A binder for this site must cover exposed hydrophobic side chains while making room for the many glutamates around them. Nonpolar surface can pack against the former, whereas the carboxylates need water, hydrogen bonds or a positive charge. The target is a HicB family antitoxin from a type II toxin-antitoxin system of Gammaproteobacteria, and the binder is a 63-residue minibinder. All structures and binding outcomes here are computed, and none comes from an assay.

Target sequence: MDIQFPAVFEPQEPSGFFVRFVDIPEAITQGEDRIECEYNGAEVLSLILEEYFETEREIPRPSANVKNAHYIAPDAEIQAALLNRWAKNNLPSNGHVVIAPPPTTKECFTKAGQAMATG

Starting binder: SEEEEEEVKELKKELIELIKKYPPKGNPRAVRILINAINILEKYGFVSESQIEGVKSVIKRFQ

Here is the predicted structure of the unmutated complex.
């Protein structure tokens, strides 16, 4: 399952396209054709999402069914982090892969911080 | 127009000042995002309102 965000490719002068993400206004770049726009778009999306994770900001959900949008996926590692972040209260199920319920951000930091302060 | 050219000039100044805030090895992601914004403003020709708003969002994110 790919997590994808809608991007708009807008013609720009003198050539090429301005790339902007509908849900993440600061994720901007450009490219000369569709392939370059998709590549550069995936790169900037990954960069800004890493910044969101590092600064502990709320990450917007991708808007569905945006007309004339190009849906672009970030790096696989970022997609896994998004799934963890959004799957809060997801309890382990009986199976081969256990997705432990993510600790709340507060609970996770509290336990890690207590361990570091005492350890 | 002359007003748009002045706005672009001021936005470039802001972006450059933000880049100086980040040491080269401290936050390379922020620097790359800021450089993307500068490159959008460095095109010859018309800079659209959509491009200007995108650049302003970058500035707001990192100011």

The binder meets the target through its second and third helices and the loop between them. Each step makes replacements in the reference, the best binder so far, which at first is the starting design.

## Step 1: F46L/S50D

Loop residue F46 rests against target E13, while S50 in helix 3 hydrogen bonds to target E10 and R20. Replacing them is predicted to weaken binding. L46 only grazes E13, and D50 gains a salt bridge to R20 but brings its negative charge close to E10. A neutral hydroxyl probably suits these oppositely charged neighbours better, though the loop replacement may also contribute.

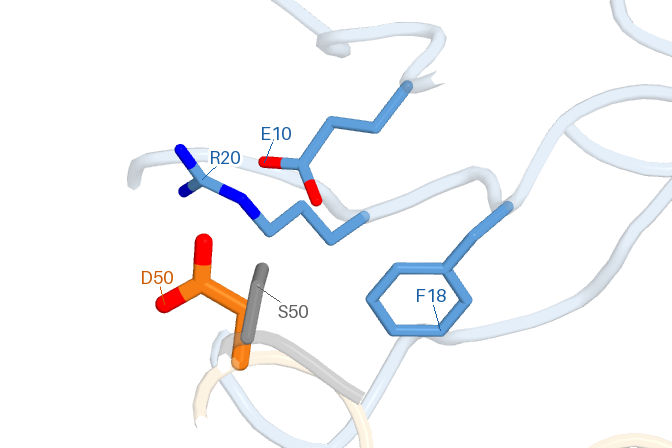
S50D beside target E10, F18 and R20, with the old side chain gray, the new one orange and target residues blue. The close-ups each come from a single predicted structure, whose polar contacts are dashed; a bond that most other predictions lack is treated as absent in the text.

## Step 2: I40F/S50M

I40, in helix 2, packs against target F18, I28, T29 and Q30, and S50 is the polar partner of target E10 and R20. Predicted binding is greatly reduced. The model cannot place this binder with confidence, so its contacts are unknown. A ring may crowd the space at 40, and methionine lacks serine's hydroxyl.

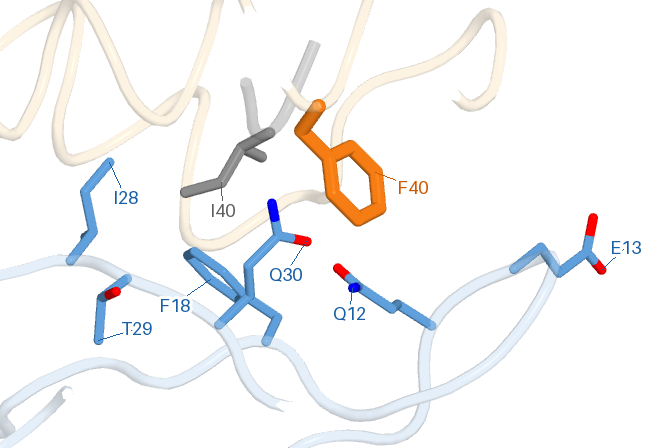
I40F laid onto the earlier design's pose, among target Q12, E13, F18, I28, T29 and Q30.

## Step 3: F46H/V58K

F46 touches target E13, and V58 in helix 3 lies against target E26 and I28. By the model, the variant is far less likely to bind, and again no reliable arrangement emerges. A long, charged lysine may fit poorly beside I28, but its effect cannot be separated from the histidine's.

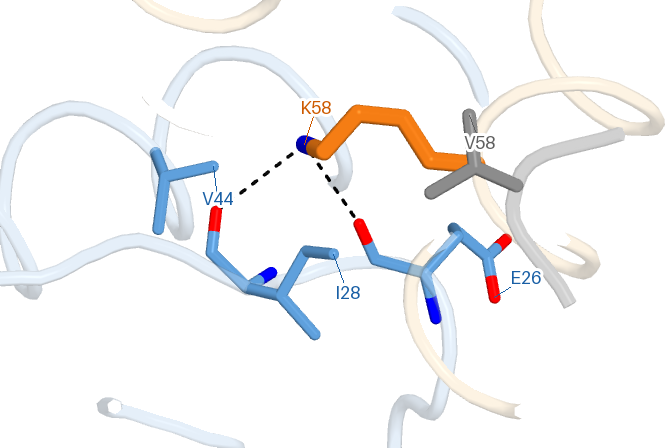
V58K with target E26, I28 and V44.

## Step 4: F46N/R61M

F46 again starts against target E13. R61, late in helix 3, forms a salt bridge with target E26 and hydrogen bonds to T55 and the E51 backbone, and sits near the positive target R57. The replacements are predicted to strengthen binding, and the variant becomes the reference.

M61 packs against target E26, I48, E51 and Y52, and N46 makes a backbone hydrogen bond with target E13. Binder Y44 also reaches target P14. Methionine plausibly helps by covering hydrophobic surface and removing the repulsion from R57, although the gain belongs to the pair.

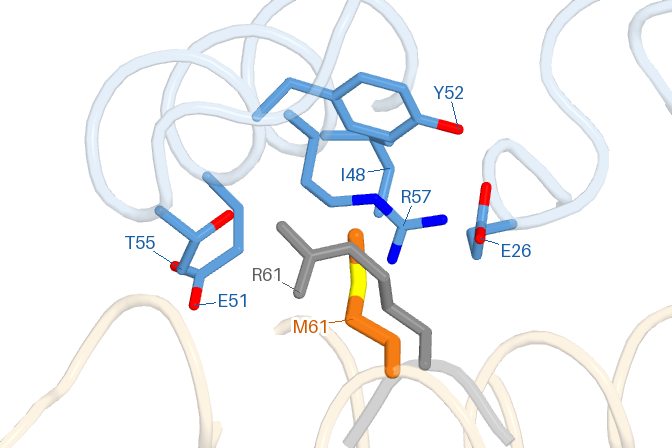
R61M among target E26, I48, E51, Y52, T55 and R57.

## Step 5: G54I/V55G

In helix 3, G54 lightly brushes target P25 and I28, and V55 just reaches I28. This pair is predicted to weaken binding sharply. I54 packs against target F18, R20 and I28, but G55 has no lasting contact, and the hydrogen bonds from binder N46 to target E13 and binder S50 to target E10 disappear. The added bulk may push the helix out of position, while the new glycine may destabilize it.

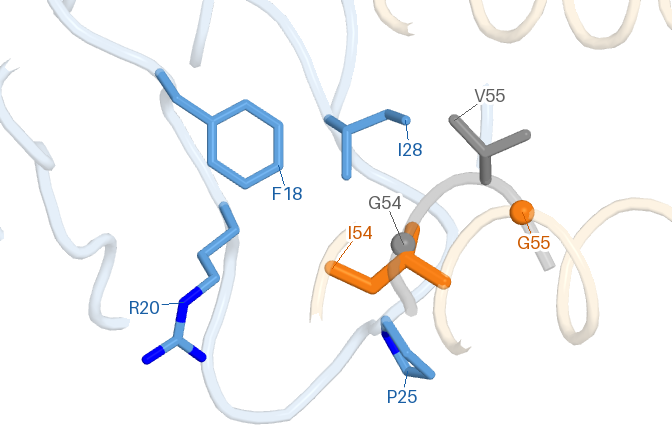
G54I/V55G near target F18, R20, P25 and I28.

## Step 6: I40Y/Y44R

I40 occupies the patch around target F18 and I28, and loop residue Y44 leans on target P14. Predicted binding is reduced. Y40 keeps target F18 and Q30 and hydrogen bonds to Q12, but loses I28 and T29. R44 hydrogen bonds to target Q12, Q30 and the E13 backbone. These polar contacts apparently fail to make up for the lost packing.

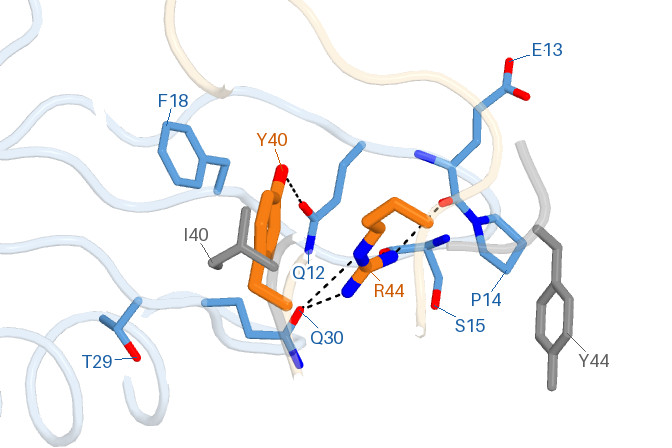
I40Y/Y44R with target Q12, E13, P14, S15, F18, T29 and Q30.

## Step 7: N27Q/G45P

Both positions lie in loops: N27 has no persistent contact with the target, and G45 skims target E13. The model finds the variant more likely to bind, so it becomes the reference, with F46N/R61M retained.

Neither new residue holds a contact. Nearby, however, binder Y44 now packs along target Q12, E13 and P14 and hydrogen bonds to S15. Binder K43 regains a salt bridge to target E32, while N46 loses its backbone hydrogen bond. Proline restricts the backbone and may hold the loop in a useful shape, but Q27 could also matter.

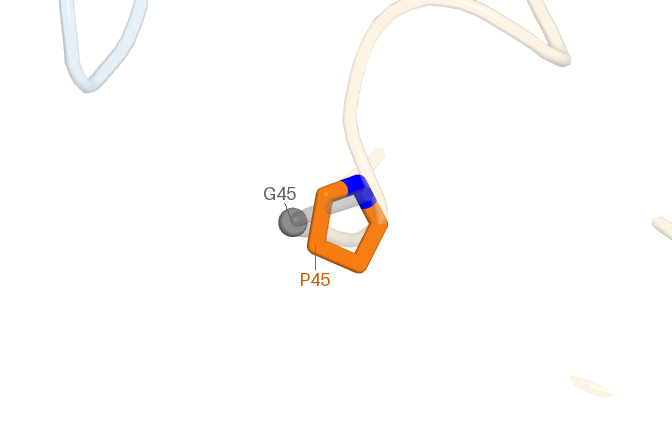
G45P with the old binder laid onto the new pose and no target residue close enough to draw.

## Step 8: E42K/Y44F

E42 in helix 2 has no stable partner on the target, whereas Y44 lies along target Q12 to S15. Binding is predicted to weaken. Neither K42 nor F44 keeps a contact, and binder N36 loses a hydrogen bond to the backbone of target I28. The cause could be the missing hydroxyl, the charge reversal or their combination.

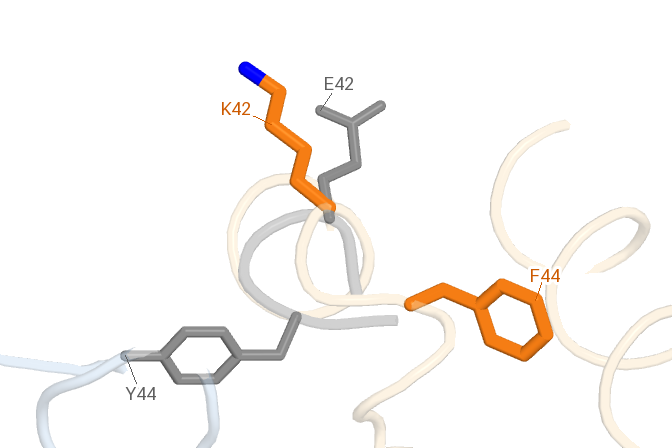
Y44F/E42K with the old binder laid onto the new pose and no target residue close enough to draw.

## Step 9: E17A/Y44F

The same Y44, with its hydrogen bonds to target S15, is replaced alongside E17, which sits off the interface in helix 1. Predicted binding is essentially unchanged, and the reference stays. A17 remains out of contact, while F44 now packs against target Q12, F18 and Q30. The hydroxyl thus seems dispensable when the ring finds other packing, and Y44F alone probably does not explain step 8.

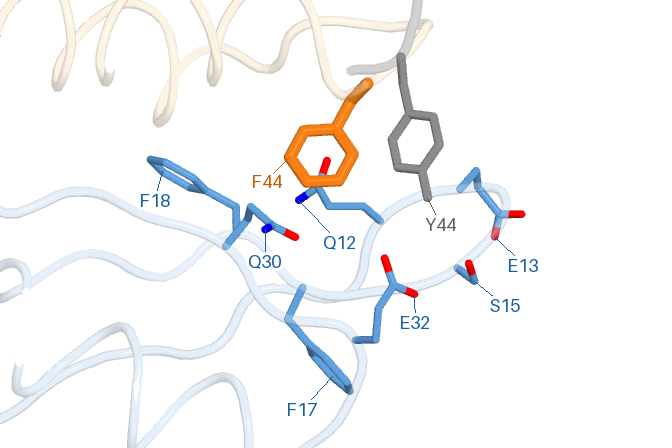
Y44F among target Q12, E13, S15, F17, F18, Q30 and E32.

## Step 10: Y44Q/S50W

Y44 covers target Q12 to S15, and S50 touches target F18 while hydrogen bonding to E10 and R20. This variant is less likely to bind, by the model. Q44 contacts only Q12, and W50 packs against the serine's partners without hydrogen bonding to them. Less coverage of the loop and poorer pairing of the charges may both count.

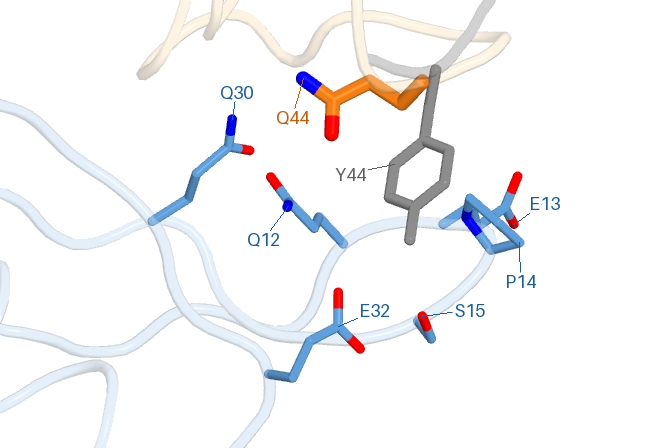
Y44Q near target Q12, E13, P14, S15, Q30 and E32.

## Step 11: Y44S/Q51W

Next to the stretch covered by Y44, binder Q51 in helix 3 hydrogen bonds to target Q12 and rests on target F18. Predicted binding falls steeply. S44 scarcely reaches the target loop, and W51 packs against Q12 and F18 without the hydrogen bond. Binder S50 also loses its bond to target R20. Serine seems too short for the loop, and tryptophan may displace its neighbours.

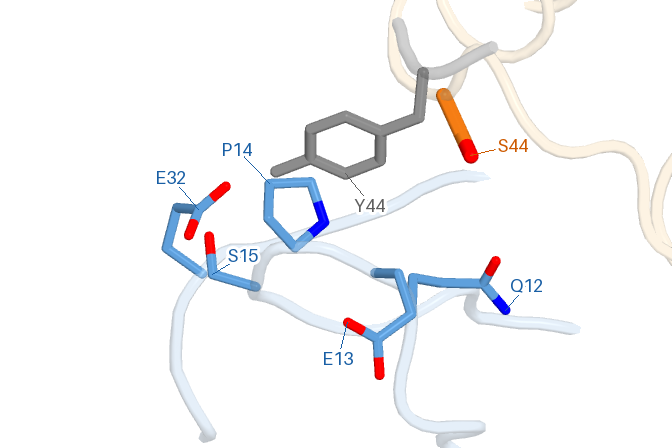
Y44S with target Q12, E13, P14, S15 and E32.

## Step 12: I33W/I40H

These isoleucines lie on one face of helix 2, I33 against target L47, I48 and E51, and I40 against target F18 and I28 to Q30. The model makes binding much less likely. W33 shifts to target I28, V44 and L47, while H40 retains only target Q30. Binder R29 loses its salt bridge to target E51 and forms one with D75. The rings appear to unseat the helix.

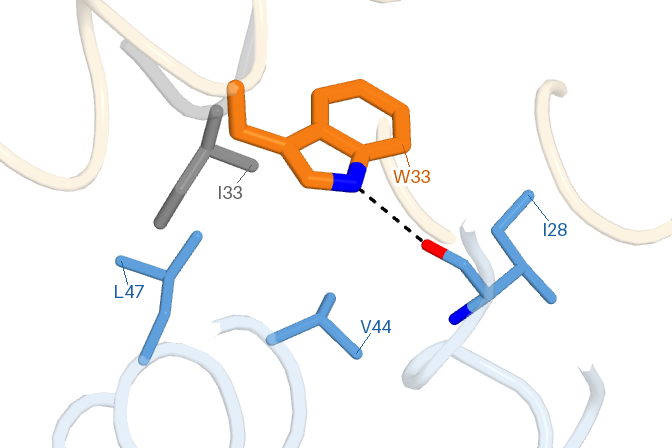
I33W with target I28, V44 and L47, the old binder laid onto the new pose.

## Step 13: R29F/N36D

In helix 2, R29 lies across target L47 and forms salt bridges with E50, E51 and E54, while N36 hydrogen bonds to the backbone of target I28. The replacements are predicted to weaken binding. F29 still packs against L47 and E50 but cannot pair with charges, and D36 loses contact. Both replacements remove hydrogen bond donors and make the binder more negative, which probably suits this acidic surface poorly.

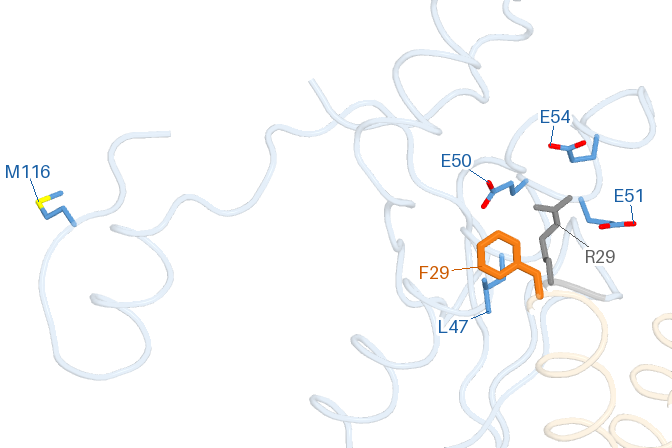
R29F beside target L47, E50, E51, E54 and M116.

## Step 14: N39D/V58A

N39 in helix 2 only brushes target Q30, and V58 packs against target E26 and I28. Predicted binding is reduced. D39 remains marginal, but A58 loses I28 and hardly reaches E26. Binder I40 and K43 also stop packing against Q30. Alanine may leave a gap, and the added negative charge may disturb helix 2.

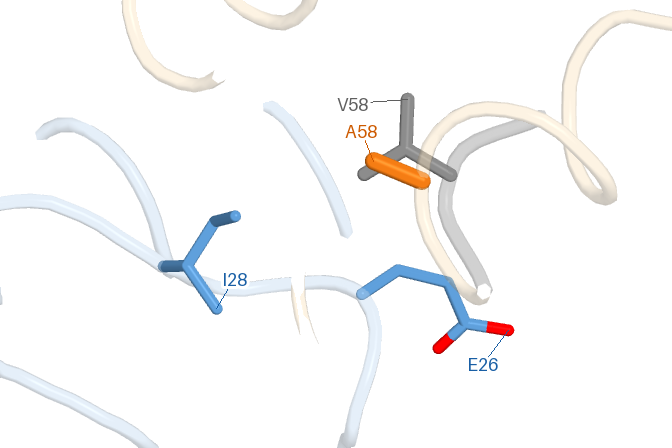
V58A with target E26 and I28.

## Step 15: K43Q/Y44L

K43, at the end of helix 2, packs against target Q30 and pairs with target E32, while Y44 follows the target loop. By the model, the variant is less likely to bind. Q43 hydrogen bonds to Q30 but gives up the salt bridge, and L44 makes no lasting contact. Either loss could account for the decline.

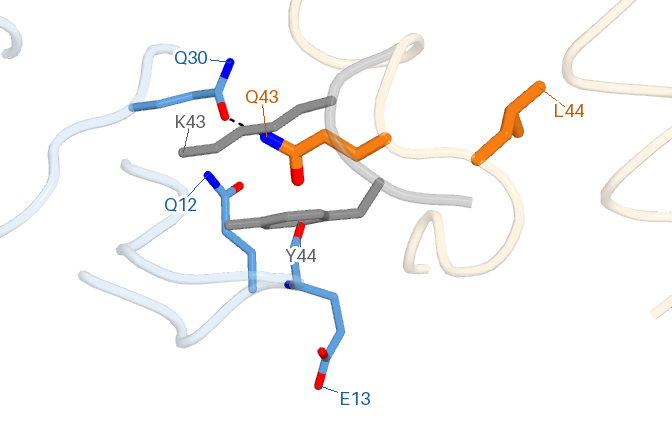
Y44L/K43Q near target Q12, E13 and Q30, the old binder laid onto the new pose.

## Step 16: R29Y/R32A

Both helix 2 arginines touch target L47, and R29 also pairs with target E50, E51 and E54. Replacing them is predicted to weaken binding. Y29 packs against L47, E50 and E54, and A32 still meets L47, so much of the packing survives. As in step 13, the lost positive charge is a likely cause.

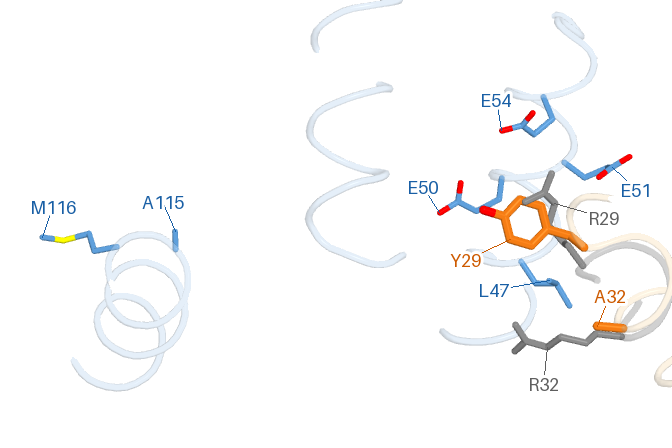
R29Y/R32A with target L47, E50, E51, E54, A115 and M116.

## Step 17: I33L/I40V

I33 covers target L47, I48 and E51, and I40 covers target F18 and I28 to Q30. Predicted binding holds about level, and the reference is kept. L33 retains L47 and I48, and V40 retains F18 and Q30. Branched aliphatic side chains seem to preserve the packing that matters, even with some contact lost.

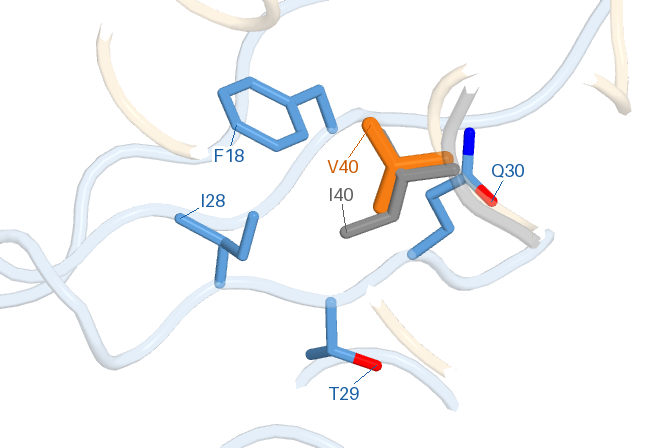
I40V among target F18, I28, T29 and Q30.

## Step 18: V58N/F62I

V58 rests on target E26 and I28, and F62, at the end of helix 3, on target E51. The variant is about as likely to bind as the reference, by the model, and is not carried forward. N58 hydrogen bonds to the E26 backbone, perhaps offsetting its lost packing. I62 barely reaches E51, which suggests that the ring contributes little.

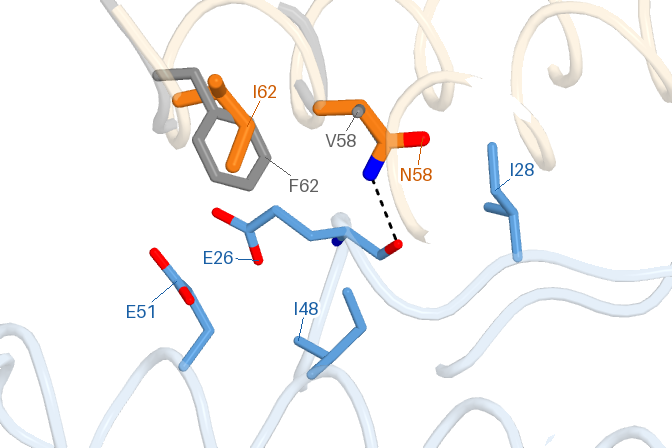
V58N/F62I with target E26, I28, I48 and E51.

## What the target asks of a binder

The best design overall is the reference from step 7, carrying N27Q/G45P/F46N/R61M. Its interface is modelled with confidence, and its predicted binding is improved over the start.

Final binder: SEEEEEEVKELKKELIELIKKYPPKGQPRAVRILINAINILEKYPNVSESQIEGVKSVIKMFQ

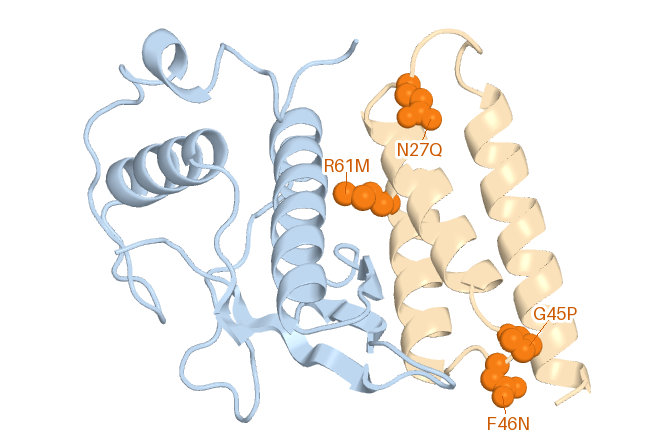
The whole final complex, with the target pale blue, the binder pale orange and side chains that differ from the start as orange spheres.

Because the replacements came in pairs, preferences at single positions are inferences. The predictions favor branched aliphatic residues at binder 33 and 40, covering target L47, I48 and F18, and methionine at 61 against target I48 and Y52. Position 58 accepts valine or an asparagine that reaches the target backbone.

Around this core, they favor arginine at 29 for target E50, E51 and E54, and lysine at 43 near target E32. Neutral polar residues suit 36, 50 and 51, which bond to the target's I28 backbone, E10 and R20, and Q12, respectively. In the binder's loop, they favor tyrosine or possibly phenylalanine at 44, followed by proline and asparagine.

The modelled results argue against rings at 33 and 40, bulk at 50, 51 and 54, lysine or alanine at 58, and giving up positive charge or adding carboxylates opposite the target's glutamates.